Student: What surface does this 68-residue minibinder cover on its target, an EF-hand domain-containing protein from Protostomia?

Target sequence: MGQIYEKVHIGDNDIDDLEMQVVRYKPEGLDTLCKNTKFTRKELQIMYRGFKQECPTGIVNEETFKEIYAQFFPQGDASAYAHYVFNTFDHDHNGSISFEEFVMGLSVLSRGTFQERLQWAFSLYDVNGDGVITKDEMLDIVSAIYEMMGRYTEPSIDDTTAREHVERVFQKMDVNQDGVISVEEFMDTCRKDENITKGMSIFDTVL

Starting binder: QTYEEREEELLKELPPFRRVLYVAVKTFLMRYGLMTEDEIADLTEKQVKKAIRLFFIAFAFFVFPIRQ

The two are predicted to dock like this:
């Protein structure tokens, strides 16, 4: 006598999304990542083994990202900055970073060209993703960096210093004085600013 | 003992996510002439943590002047 097994079929996107996230953890895409990043296959295997051990579900959520940053900046509060950086890796804006998204972001940050690194910086400062940087957005990022660095000063001199930095940078970059920085203004200013260029040339001389 | 063997010993001492970030830090340090592979393989776990902090700081400030 045969038995008929009736499986509970949920049939919604939640189960499909979970199954796809677990499948994306699998290493079958390493050849594709070798082609799409500046990492070698050996480097990607090291990274994947560590990633799989830390994130067995195949994703990094924002809380995990904040915990990672807190390990490296324990004398400050890196939670705001970690939030902004997480958003630059989370291209789908679904609150999750896959292994592929994570190593692609690391490839840009560690081995990217000057233009690729500038594009990342613009995307970090363009908090709402509307293609321009406002003074408030830039101040938010700069303030988050100071909070992460852990200056335990009283009074809030760091807030005044951050605003002064933002004002200086904004006056330089907002060429048409319309109150925002376009990607073109950002790129042009970064290429022409001798101090920025000198700082970046340290990164360009390693090879 | 080869640098590959020393590197494997270092990796075993690192928590899983620090192993992930080690690869990025290694390429960052070597790319900018800061350390050789032999020097990186001899780092302690605490020194790897410090190097990762420097990596994150360097990218946080690359658009601002170094001067105060």

Tutor: A broad, largely hydrophobic one. Binder helix 2 lies against target M47, F51 and F102, helix 4 meets target F72, F73 and L109, and the loop beyond reaches target Y125 and V142. All structures and binding outcomes here are predictions from a modeled interface, not measurements. Each design is compared with the reference, the best so far.

Student: What does R31K do in helix 2?

Tutor: Predicted affinity increases, making this the reference. Arginine packs against target R111 and hydrogen-bonds to the R111 and G112 backbones, but lies near the positive target R117. Lysine has no lasting contact here, and binder F61 gains target Y146. Less repulsion from R117 may outweigh the lost bonds.

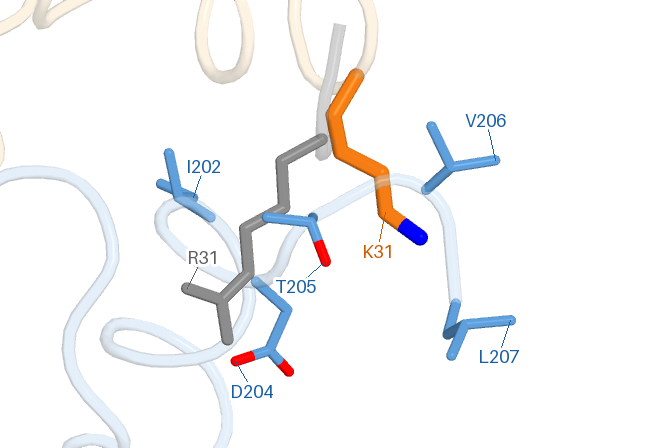
R31K, old side chain gray and new orange, with target I202, D204 and L207 in blue. Here and below, any dashes link polar atoms that lie close in one sampled model; a bond that most other predictions lack is treated as absent in the text.

Student: And R53E+F64Y?

Tutor: Predicted binding is far weaker. In the reference, R53 in helix 4 hydrogen-bonds to the target F72 backbone, while binder F64 nestles among target Y125, M138, V142, H165 and V169. The variant cannot be placed reliably, so the charge reversal, the added hydroxyl or both could be responsible.

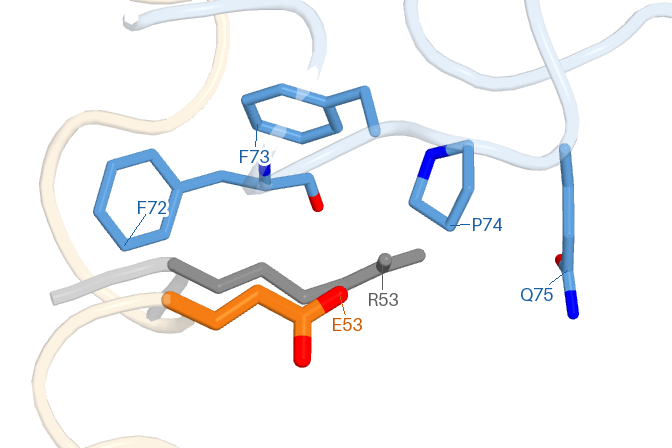
R53E overlaid on the reference pose, with target F72, F73 and P74.

Student: How about I52L+F55S in helix 4?

Tutor: It is a far poorer predicted binder, with no dependable pose. Binder I52 normally touches target F72, and binder F55 covers target L109 and S110. Trading a ring for a small polar group is the more drastic change, though neither substitution is isolated.

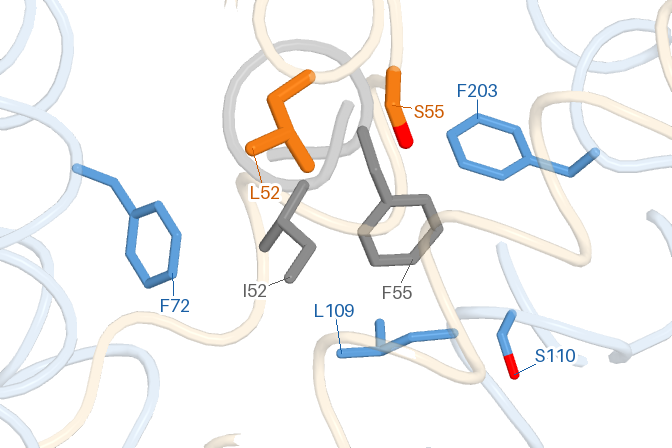
I52L+F55S overlaid on the reference pose, with target F72, L109 and S110.

Student: What comes of R53L+V63A?

Tutor: Predicted affinity decreases sharply, and the binder's placement becomes uncertain. Leucine cannot supply arginine's hydrogen bond to target F72, and alanine offers less surface where the binder's loop residue V63 meets target Y125 and F186. Either loss could matter.

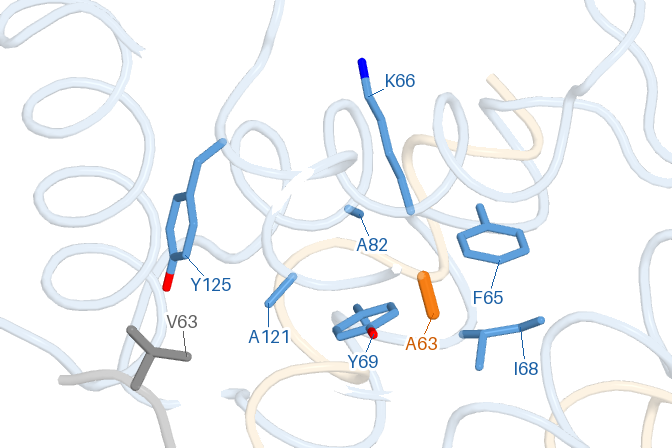
V63A overlaid on the reference pose, with target Y69, A121 and Y125.

Student: And F17D+I66V?

Tutor: It is predicted to bind far more weakly, without a trustworthy pose. F17 in helix 2 sits among target F51, E54, C55, I68 and F102, whereas the binder's I66 has no consistent partner. I suspect the cost of burying aspartate beside a glutamate, but cannot separate the substitutions.

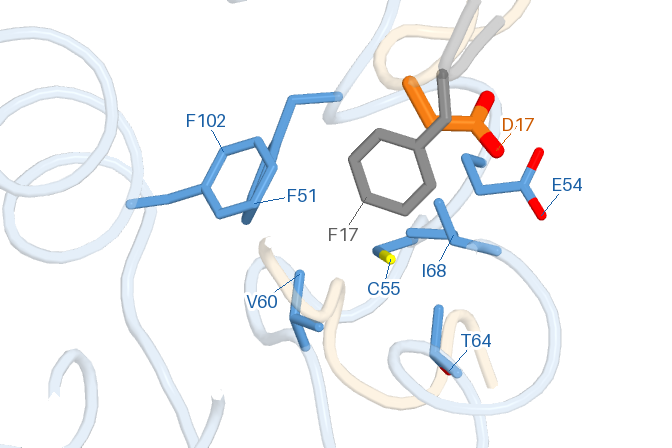
F17D overlaid on the reference pose, with target F51, E54 and F102.

Student: What happens with F56L+F64L?

Tutor: Predicted affinity is lower. In helix 4, L56 keeps phenylalanine's partners, target Y69, F72 and F73. Binder L64, however, gives up the pocket around target M138 and V169 and touches I145 instead. Leucine may underfill either site.

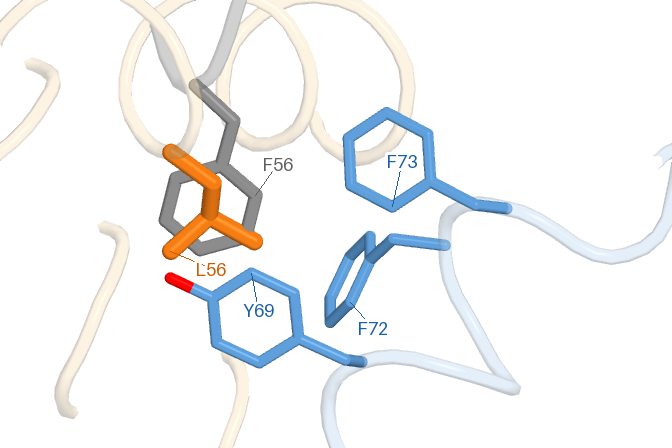
F56L with target Y69, F72 and F73.

Student: What about F17M?

Tutor: Predicted binding is far stronger, and this becomes the reference. Methionine retains target E54, I68 and F102 while losing F51 and C55. Binder T27, F28 and L29 gain target F39, S110 and F203, respectively. A flexible hydrophobic side chain may let helix 2 settle more favorably.

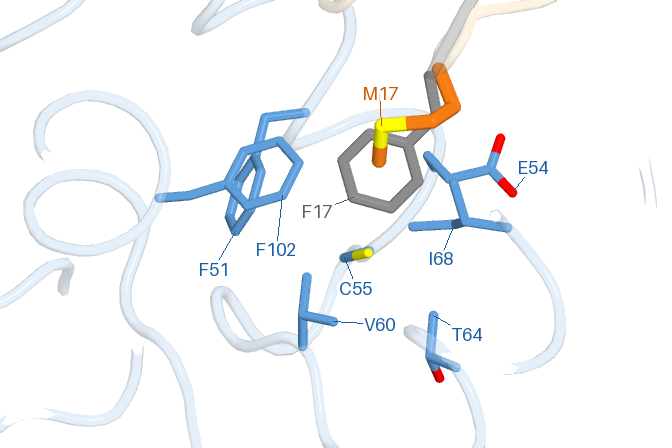
F17M with target F51, E54, I68 and F102.

Student: How does M17H+K31W fare?

Tutor: Predicted affinity is far lower, and no reliable pose emerges. Histidine brings a polar ring to the site by target I68 and F102, while bulky tryptophan replaces a lysine that now rests against target R111. Either could disturb helix 2.

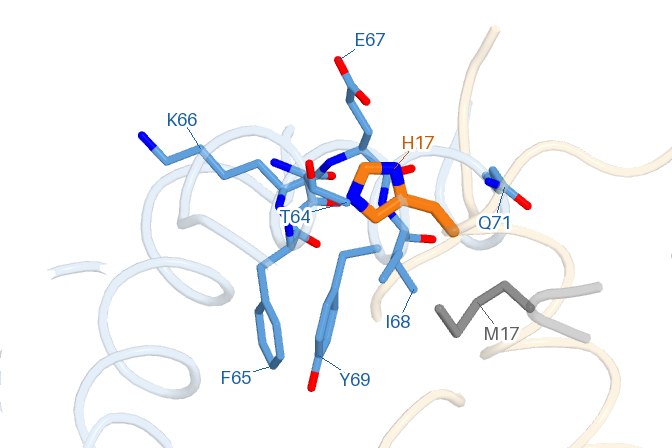
M17H overlaid on the reference pose, with target T64, I68 and Q71.

Student: And K31Q+L34F?

Tutor: Predicted affinity is about the same, so the reference stays. Glutamine keeps the packing against target R111 and adds a hydrogen bond to its backbone. Binder loop position 34 touches target F203 with either side chain. Position 31 apparently needs no positive charge.

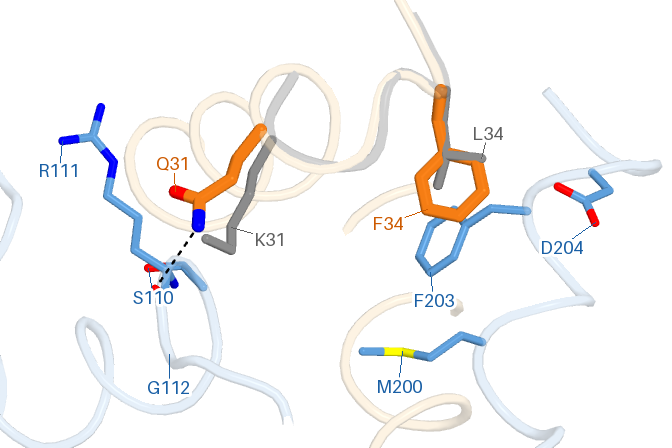
K31Q+L34F with target R111, G112 and F203.

Student: What does F55M+F64W do?

Tutor: It makes a far poorer predicted binder. Binder M55 loses target L109 and S110 and only grazes F203. Binder W64 keeps target V142 and H165 and adds V166, but loses Y125, M138 and V169. Helix 2 also sheds contacts. Hydrophobicity alone seems insufficient, with shape mattering at one or both sites.

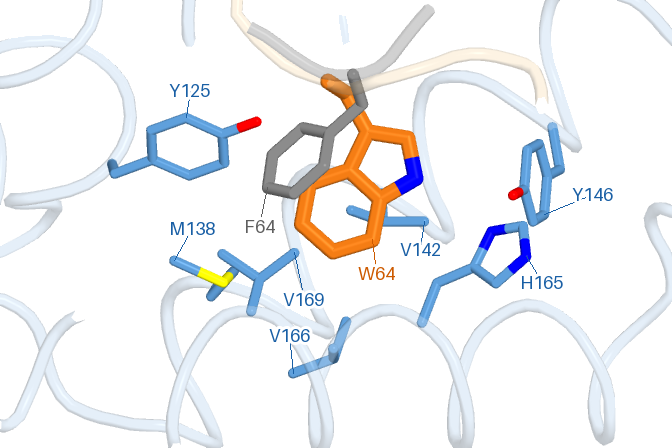
F64W with target Y125, V142, H165 and V166.

Student: And R18S in helix 2?

Tutor: Predicted binding is essentially unchanged, and the substitution is not kept. Arginine leans on target F72, which serine merely brushes, while binder K50 gains target V206. The arginine's contact looks dispensable.

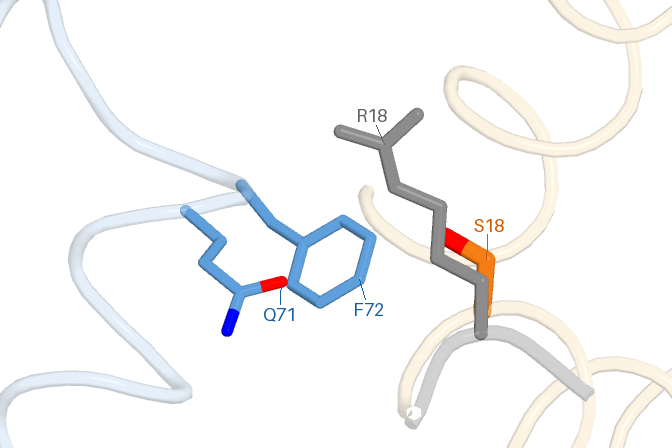
R18S with target Q71 and F72.

Student: What about T27A+F59N?

Tutor: It is predicted to bind more tightly and becomes the reference. In helix 2, A27 keeps target R111 but releases F39 and S110. In helix 4, N59 still touches target L109 and W120, and hydrogen-bonds to R117 where phenylalanine packed against it. Binder Y32 loses its bonds to target G112 and R117, while binder I66 gains target I157 and a backbone bond with D158. A polar partner may suit R117, though neither substitution can take sole credit.

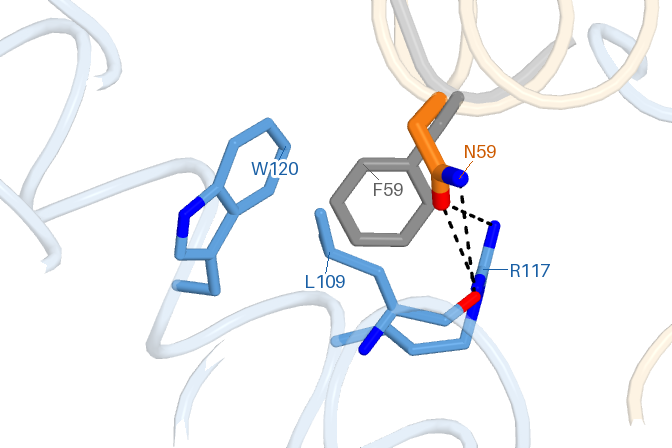
F59N with target L109, R117 and W120.

Student: How does E8Y in helix 1 fare?

Tutor: Predicted affinity holds level, leaving the reference in place. Neither side chain engages the target steadily. Some contacts elsewhere disappear, including those with target I157, at no evident cost.

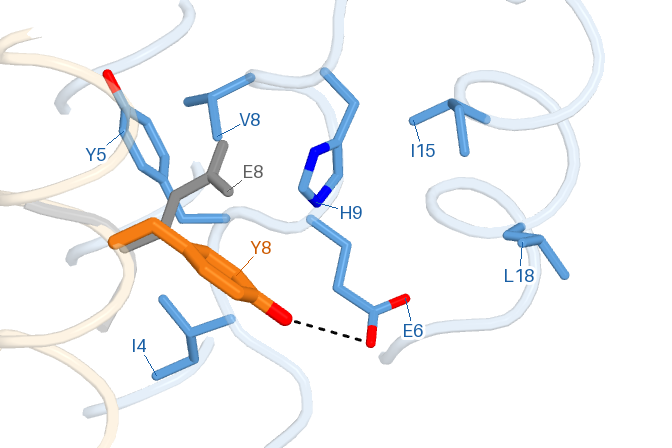
E8Y with target Y5, V8 and H9.

Student: And E9N+I66Y?

Tutor: It is a comparable predicted binder and is not carried forward. Binder position 9 has no stable partner either way. Tyrosine loses isoleucine's packing with target I157 and I202 and the backbone bond with D158, suggesting these contribute little.

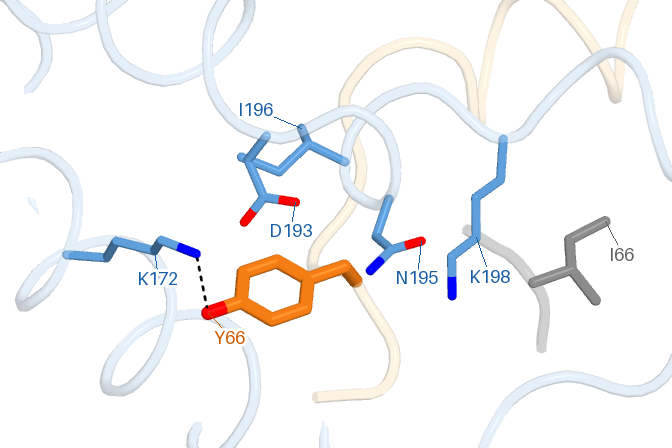
I66Y with target D193, N195 and I196.

Student: What happens with Y32F+R53P?

Tutor: Predicted affinity decreases. The pose shifts, with binder F32 keeping target M200 and adding R117. Binder P53 touches target F72 and F73 but lacks arginine's bonds to the target F72 and E154 backbones. Proline may also distort helix 4, although Y32F could share the blame.

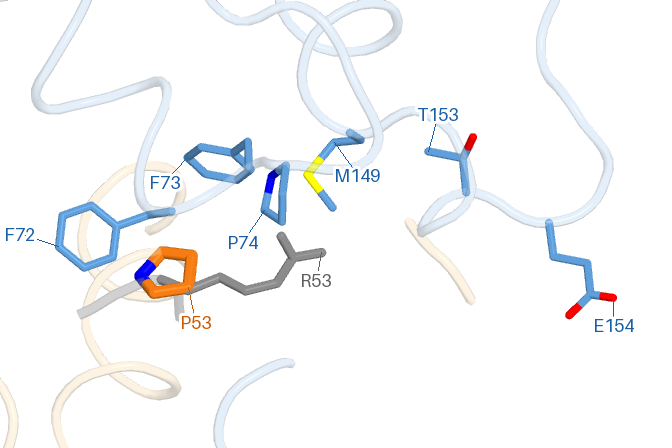
R53P with target F72, F73 and E154.

Student: And L10M?

Tutor: Predicted binding is much the same, so the reference stands. Neither leucine nor methionine at this helix 1 position makes lasting contact with the target.

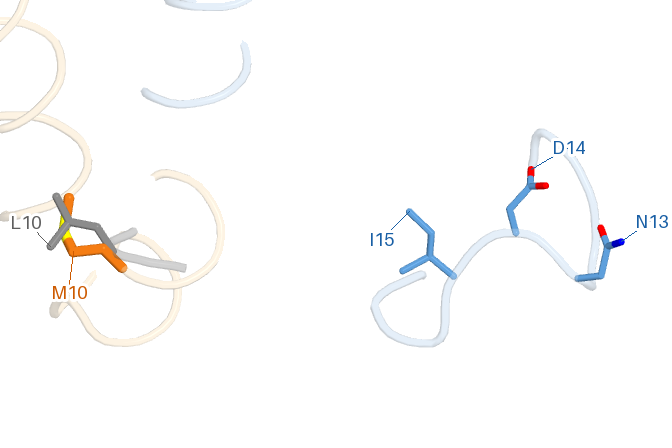
L10M with target N13, D14 and I15.

Student: What does E13K+Q68Y do?

Tutor: Predicted affinity hardly moves, and neither substitution is kept. Binder position 13 remains without a steady partner. At the binder's end, tyrosine rests on target P155, whereas glutamine skims target D158, H165 and R168. Losses elsewhere may offset that contact.

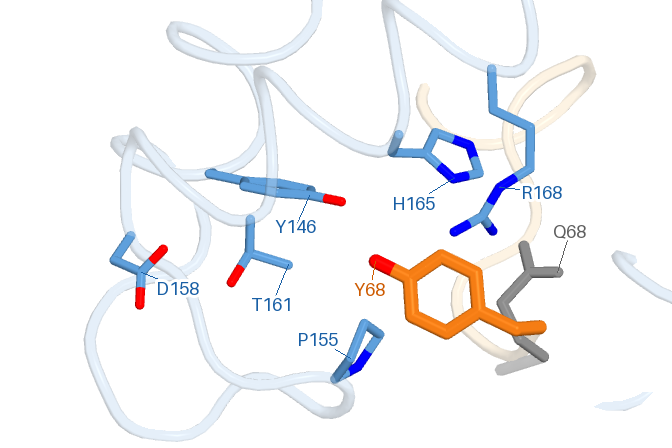
Q68Y with target P155, D158 and H165.

Student: Which design ranks highest overall?

Tutor: The one carrying F17M+T27A+R31K+F59N, a far better predicted binder than the start, with a confidently modeled interface.

Its sequence: QTYEEREEELLKELPPMRRVLYVAVKAFLMKYGLMTEDEIADLTEKQVKKAIRLFFIANAFFVFPIRQ

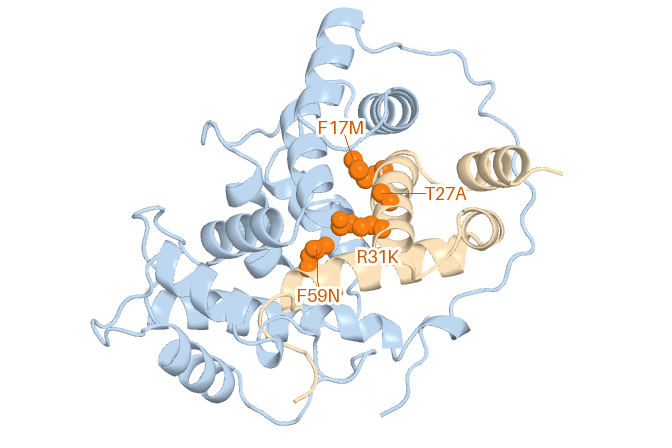
The whole complex, target pale blue and binder pale orange, with F17M+T27A+R31K+F59N as orange spheres.

Student: So what does this target want from a binder?

Tutor: The predictions favor a closely fitted hydrophobic face. On helix 2, that means flexible M17 against target I68 and F102, the clearest single gain, alongside binder V20 and L21. On helix 4 and its loop, they favor keeping phenylalanine at 55, 56 and 64, valine at 63, and arginine at 53 to bond with the target backbone, though that evidence comes from paired substitutions. Near target R111 and R117, they favor lysine or glutamine over arginine at binder position 31, and small A27 together with polar N59.

Designs with aspartate or histidine at binder position 17, without R53, or with those phenylalanines replaced all have weaker predicted binding. The substitutions tried in helix 1 and at the very end of the binder make little predicted difference.